# Changing a minibinder against CheW

The target is CheW, the positive regulator of CheA protein activity, from Hyphomicrobiales.

Target sequence: MSGQYDSENLAGGSSSSDSGGKQLVTIRLGNQMIGLPIEKVHDVFFPSNFTPVPLSAEQIAGVLNLRGRIVTIIDLSIIMGLTAVNEEIGERPAVGVICANESYGLLTDTLGEVVTLGDDLFEPNPVNLDPSWAQLSLGTYRLENELLVVLDIDALIETLLKKEAA

Starting binder: QNYLGGGLPIIVANFYLNEMGDPGIESREEALEFLEGMTEEDLERKLREIDEKPISEKKKEFRKSMLRSFLEEKQRQ

Folding the sequences together gives this model.
Amino acid sequence: MSGQYDSENLAGGSSSSDSGGKQLVTIRLGNQMIGLPIEKVHDVFFPSNFTPVPLSAEQIAGVLNLRGRIVTIIDLSIIMGLTAVNEEIGERPAVGVICANESYGLLTDTLGEVVTLGDDLFEPNPVNLDPSWAQLSLGTYRLENELLVVLDIDALIETLLKKEAA
Amino acid sequence: QNYLGGGLPIIVANFYLNEMGDPGIESREEALEFLEGMTEEDLERKLREIDEKPISEKKKEFRKSMLRSFLEEKQRQ
């Protein structure tokens, strides 16, 4: 019979017996490498024709229709206080997430690969991490030449929604 | 089951619909069916088609990476 590993673990997809690590979609904002927990990511795309929303907060880049679903495009660089990239519309990738039944596209500078990182490489936020980053970080992975910060997507969206309601 | 936890197959299927533009593949189910049935020969054909598209090298490499990742994940299990 298929074990706990293969057929009966449809909800998780990747049981603990797979690679034994955390899967992350990697992105880059400026010089900072960021990991998005793969279970929170549903889409990757290059938005090209989104509509600005008048009077919205500046981090709201606009909205678009993605295969019949309205997606709110969020500029992560603005949220994190970084300089906006100087790239043409349609060349900035977005990572699609769903939070509270609403669809969001998180604009990034670049999309990397999906990586699997062992739990032994996971560390708490370093003491010198910018406090704004620290509130949106689930922790970090120390890589050979840089730090990867794991983004707390739920906290990010919650912060955004509080600012809109205020 | 489409939104019960994210995962590489769902991401690649949705990416395929968002960006690849294949006639006759218009649903996630159709994209998954194609991707699940994709052989190494099918992959090589798609990689060549991607190289010929009038899109940036950044987009070409990302499309290729996504297709390769799907096949690798399928072969792992």
């Amino acid at each position: 019979m298929s074990g706990q590993y293969d057929s009966e673990n449809l909800a998780g997809g990747s049981s603990s017996s797979d690679s034994g690590g955390k899967q992350l979609v990697t992105i880059r904002l400026g010089n900072q490498m960021i990991g998005l927990p793969i279970e929170k990511v549903h889409d990757v795309f290059f938005p090209s024709n989104f509509t600005p929303v008048p009077l919205s907060a500046e981090q709201i880049a606009g909205v678009l229709n993605l295969r019949g679903r309205i997606v709110t495009i969020i500029d992560l660089s603005i949220i994190m206080g970084l300089t906006a990239v100087n790239e043409e519309i349609g060349e900035r990738p977005a990572v699609g997430v769903i939070c509270a039944n609403e669809s969001y596209g998180l604009l990034t500078d670049t999309l990397g690969e999906v990586v699997t990182l062992g739990d032994d490489l996971f560390e708490p936020n370093p003491v010198n991490l910018d406090p704004s980053w620290a509130q949106l970080s689930l922790g970090t992975y120390r890589l050979e030449n840089e730090l990867l910060v794991v983004l707390d997507i739920d906290a990010l969206i919650e912060t955004l929604l509080k600012k809109e309601a205020a | 089951q489409n939104y019960l936890g994210g995962g590489l197959p769902i991401i690649v299927a949705n990416f395929y619909l968002n960006e690849m533009g294949d006639p006759g593949i218009e649903s996630r189910e159709e994209a998954l069916e194609f991707l699940e049935g994709m052989t190494e020969e099918d992959l090589e054909r798609k990689l060549r088609e991607i190289d010929e598209k009038p899109i940036s090298e950044k987009k070409k490499e990302f499309r290729k990476s996504m297709l390769r990742s799907f096949l690798e994940e399928k072969q792992r299990q």

All structures here are computer models, and every effect on binding is calculated from them rather than measured.

## Trial 1: L4M, E19T and K59Q

Binder E19 lies against target F45 and F46 and hydrogen-bonds to the F46 backbone. Binder K59 touches target F46 and G90 and forms a salt bridge with E91, while binder L4 has no steady partner. What do L4M, E19T and K59Q do?

Result: They are predicted to weaken binding. The binder shifts, T19 only grazes the target, and Q59 replaces the salt bridge with a hydrogen bond. Shorter reach and lost charge may both matter.

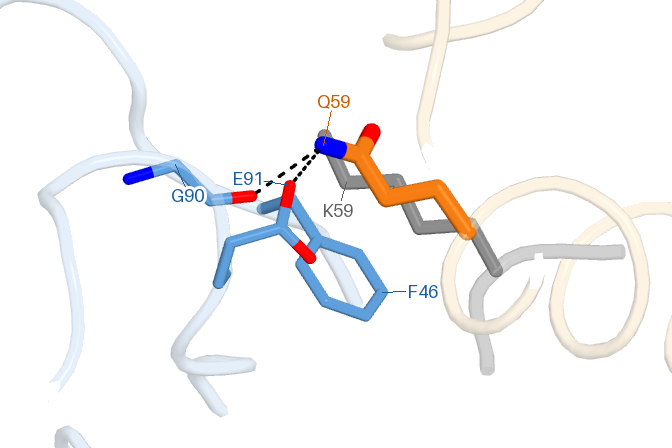
K59Q beside target F46, G90 and E91, with the old side chain gray, the new one orange and target residues blue. Only one of the repeated predictions is pictured each time, with dashes for its possible hydrogen bonds; the text goes by what most predictions agree on, which may be fewer bonds.

## Trial 2: G6R and E19L

Binder G6 brushes target I38, E39 and V41, and binder E19 holds the backbone of target F46. How do G6R and E19L fare?

Result: The calculation strongly disfavors them and finds no reliable binding arrangement. Leucine's side chain cannot hydrogen-bond, and arginine may crowd the space around the former glycine.

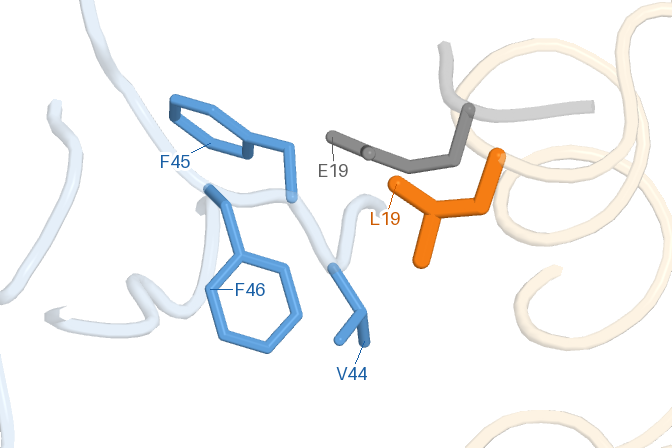
E19L with target V44, F45 and F46.

## Trial 3: G6R and N18E

Binder N18 hydrogen-bonds to target D43, R67 and the V44 backbone, and rests against F45 and L66. What if N18E accompanies G6R at the lightly touching glycine?

Result: Binding is predicted to weaken greatly, and the binder's placement becomes uncertain. Glutamate could repel target D43, though G6R, shared with the previous trial, may also be responsible.

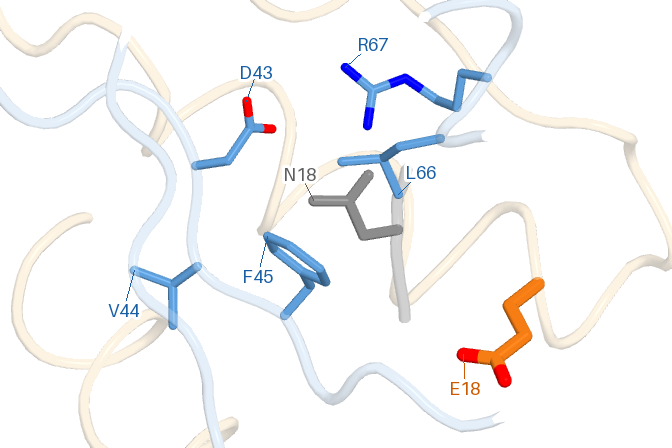
N18E laid onto the earlier pose, near target D43, V44 and R67.

## Trial 4: L4V, K59A and F62W

Binder F62 sits on target V44, F46 and L111. Binder K59 pairs with target E91, and binder L4 is free. What follows from L4V, K59A and F62W?

Result: The calculation disfavors the set. In a shifted pose, W62 keeps its neighbors and bonds to the target L111 backbone, V4 skims target E39 and H42, and A59 retains only target F46. The lost salt bridge or the larger ring may outweigh the new bond.

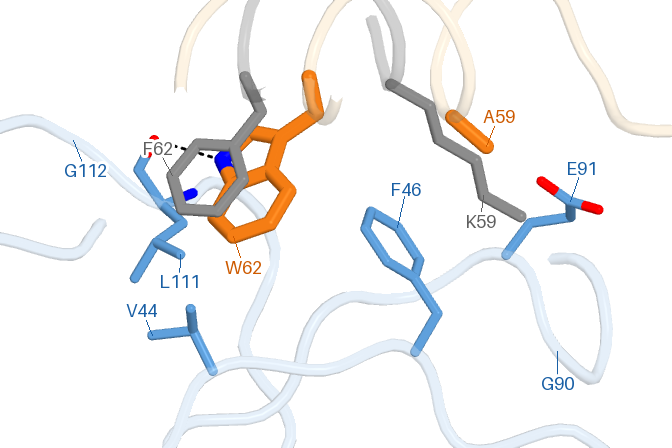
F62W and K59A with target V44, F46, E91 and L111.

## Trial 5: N14K and Q77K

Binder N14 hydrogen-bonds to target R67 and the H42 backbone and touches D43, while binder Q77 meets target Y5. How does the target receive N14K and Q77K?

Result: Weaker binding is predicted. K14 keeps target H42 and D43, but K77 loses its contact, the pose moves, and binder positions 14 and 18 both lose hydrogen bonds to target R67. Positive charge near that arginine is a plausible cause.

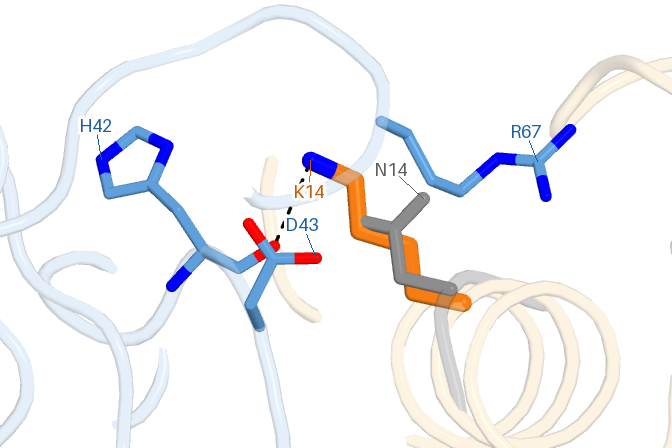
N14K beside target H42, D43 and R67.

## Trial 6: I11L and S65A

Binder I11 nestles against target I38, V41 and V44, while binder S65 has no lasting contact. What comes of I11L and S65A?

Result: The calculation favors the pair, which becomes the current lead. L11 keeps those neighbors and adds target D43, and A65 remains free. Leucine may fit this largely nonpolar patch better, and alanine may steady its helix, but their effects cannot be separated.

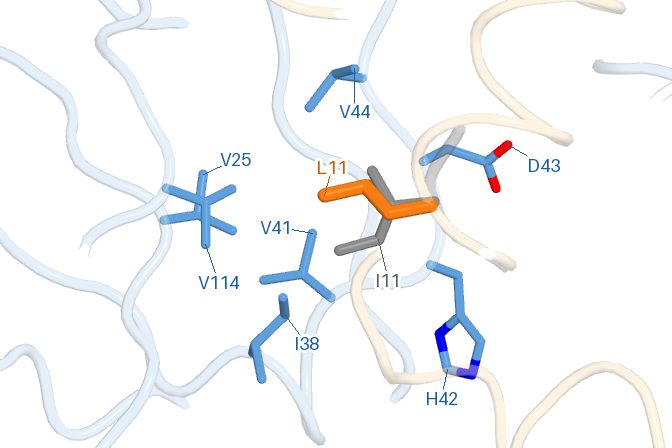
I11L among target I38, V41, D43 and V44.

## Trial 7: L11N, S56H and K59E

Binder L11 covers that patch, while binder S56 and K59 both engage target E91. Where do L11N, S56H and K59E take the design?

Result: They are predicted to weaken binding sharply, leaving no dependable pose. Likely costs are a polar amide against nonpolar residues and a negative charge facing target E91.

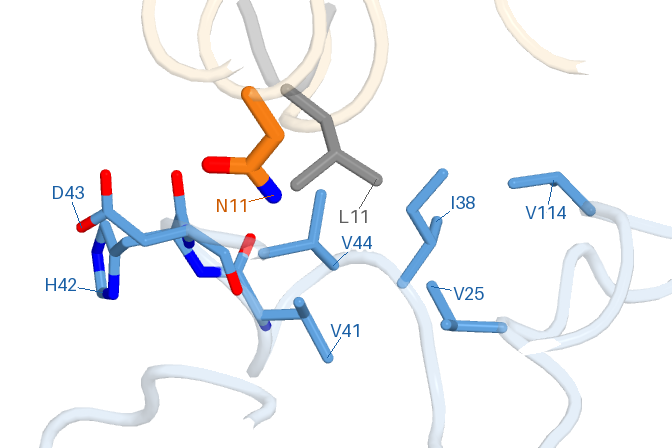
L11N laid onto the earlier pose, near target I38, V41 and V44.

## Trial 8: Q1N, I10R and F62A

Binder Q1 and I10 have no steady partners, whereas F62 contacts target V44, F46 and L111. What should we expect from Q1N, I10R and F62A?

Result: The calculation strongly favors them, and all three enter the current lead. N1 stays free, R10 brushes target H42, and A62 still meets target F46 and L111. Binder A65 now reaches target G112 and E113, and binder M66 reaches target L111. Removing the ring may let helix 4 settle closer, although F62A is not tested alone.

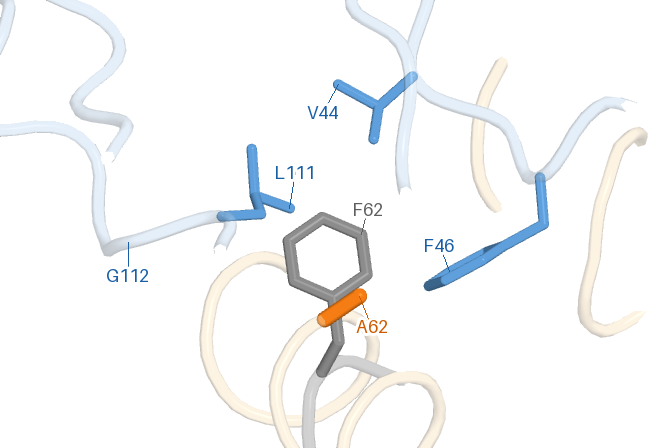
F62A with target V44, F46, L111 and G112.

## Trial 9: R10Y, F15A and K59M

Binder R10 grazes target H42, binder F15 rests on target V44, and binder K59 pairs with target E91. What happens with R10Y, F15A and K59M?

Result: Much weaker binding is predicted. Y10 has no stable contact, A15 hardly reaches target V44, and M59 keeps target F46 without the salt bridge. Lost aromatic packing and charge pairing probably both contribute.

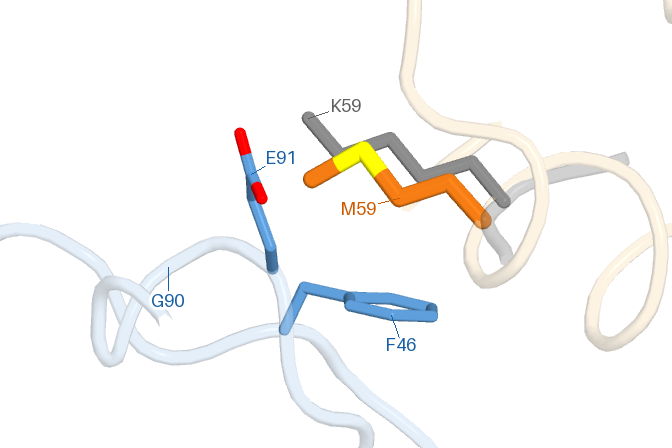
K59M beside target F46, G90 and E91.

## Trial 10: L11A, L17I and E19M

Binder L11 now touches target I38, V41, H42 and D43. Binder L17 leans on target R67, and binder E19 on target F45 and F46. How do L11A, L17I and E19M compare?

Result: They are strongly disfavored by the calculation. A11 and I17 make only glancing contacts, and M19 touches target F46 without the backbone bond. New contacts from binder R10 to target V41 and H42 apparently cannot compensate.

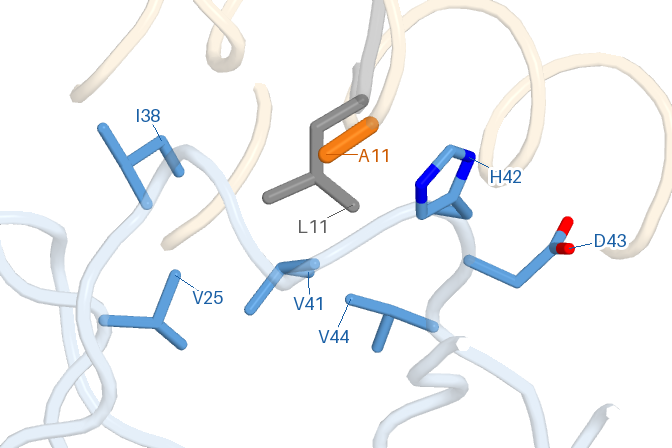
L11A among target I38, V41, H42 and D43.

## Trial 11: N18Q, E19I and E72K

Binder N18 bonds to target D43, V44 and R67, and binder E19 to target F46. Binder E72 sits near the similarly charged target E113. What is the net effect of N18Q, E19I and E72K?

Result: The combination is predicted to weaken binding. K72 gains a salt bridge with target E113 and a bond to the V114 backbone, but Q18 keeps only target R67 and I19 makes little contact. The losses on helix 1 seem to dominate.

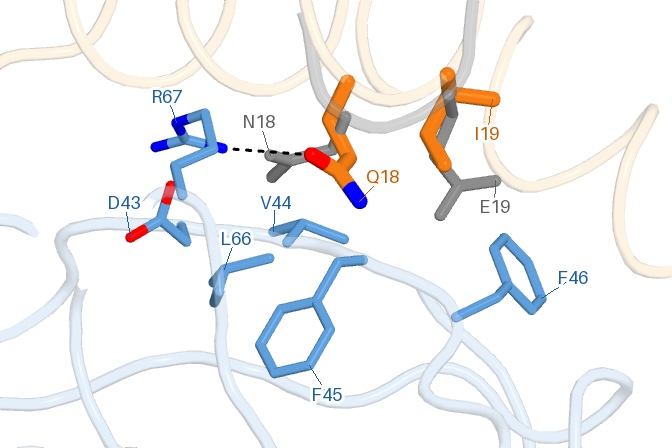
N18Q and E19I with target D43, V44, F45, F46 and R67.

## Trial 12: G5N and L43Y

Neither G5 nor L43 of the binder consistently touches the target. What do G5N and L43Y bring?

Result: Predicted binding is about the same, so the current lead stays. Neither new side chain engages the target, which may explain the indifference.

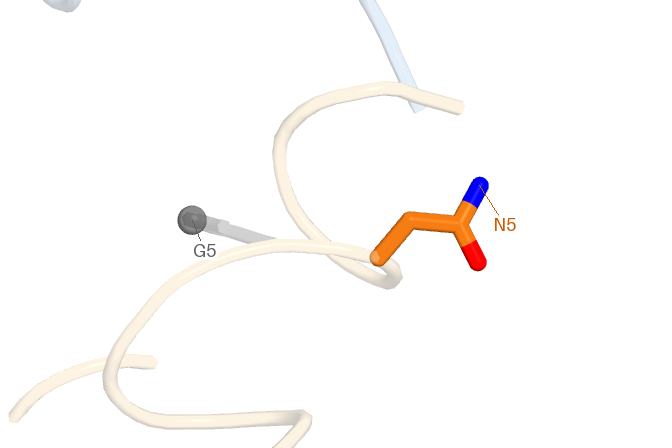
G5N with the old binder laid onto the new pose and no target residue close enough to draw.

## Trial 13: L11E, N18D and K58R

Binder L11 and N18 both contact target D43 and its neighbors. Binder K58 pairs with target E87 and bonds to the D109 backbone. How do L11E, N18D and K58R perform?

Result: The calculation disfavors them heavily and cannot place the binder with confidence. Two new acids near target D43 suggest repulsion, while the role of K58R remains unclear.

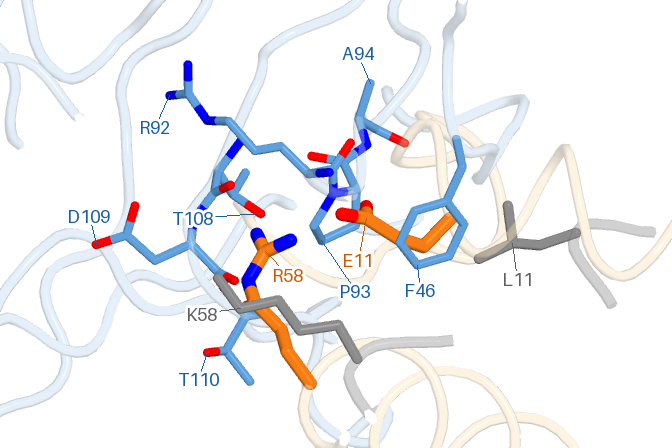
L11E and K58R laid onto the earlier pose, with target residues including F46, P93, D109 and T110.

## Trial 14: G7P, L43Y and E72K

Binder G7 skims target I38, binder L43 has no partner, and binder E72 faces target E113. What about G7P, L43Y and E72K?

Result: They are predicted to strengthen binding, and all join the current lead. P7 settles against target I38, K72 forms a salt bridge with target E113, and binder Y43 stays free. Added packing and repulsion turned into attraction are the likely gains, this time with binder N18 and E19 intact.

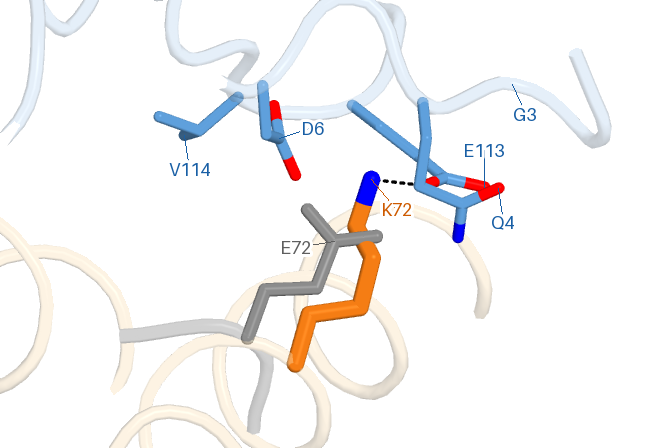
E72K with target residues including E113 and V114.

## Trial 15: L8S and L11Q

Binder L8 lies on target I38 and V114, and binder L11 on target V41, H42 and D43. What do L8S and L11Q do?

Result: A large loss of binding is predicted, with no trustworthy pose. Polar side chains probably cover this surface less well than the leucines.

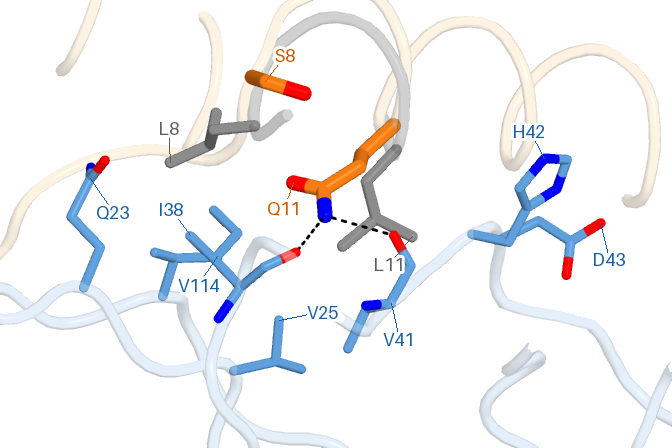
L11Q and L8S near target I38, V41, H42, D43 and V114.

## What does this target want from a binder?

The best design comes from trial 14 and is strongly favored over the start by the calculation. It carries Q1N, G7P, I10R, I11L, L43Y, F62A, S65A and E72K.

Final binder: NNYLGGPLPRLVANFYLNEMGDPGIESREEALEFLEGMTEEDYERKLREIDEKPISEKKKEARKAMLRSFLKEKQRQ

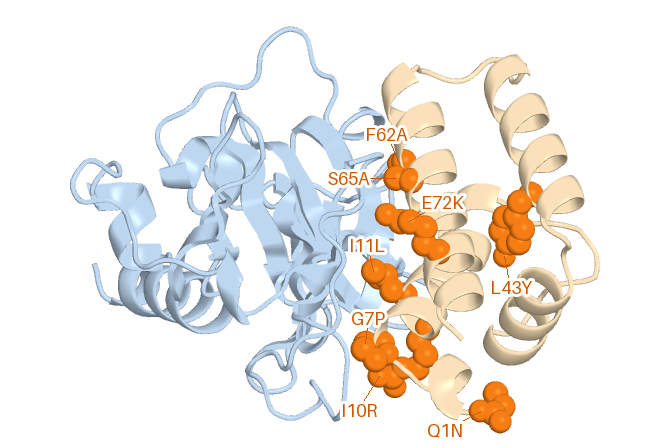
The final complex, with the target pale blue, the binder pale orange and side chains that differ from the start as orange spheres.

Because the changes come in groups, each positional preference is an inference. On binder helix 1, the predictions favor nonpolar P7, L8, L11 and F15 over target I38, V41, V44 and V114. Beside them, they favor binder N14, N18 and E19, which hydrogen-bond to target D43, R67 and the backbone of H42, V44 and F46.

On helix 4, they favor small residues at binder positions 62 and 65, against target F46 and L111 through E113. Lysines at binder positions 58, 59 and 72 complement target E87, E91 and E113, respectively.

The predictions disfavor designs that make binder positions 8 or 11 polar, trim 11 or 15 to alanine, put lysine at 14, replace N18 or E19, remove the positive charge at 59, or enlarge the ring at 62.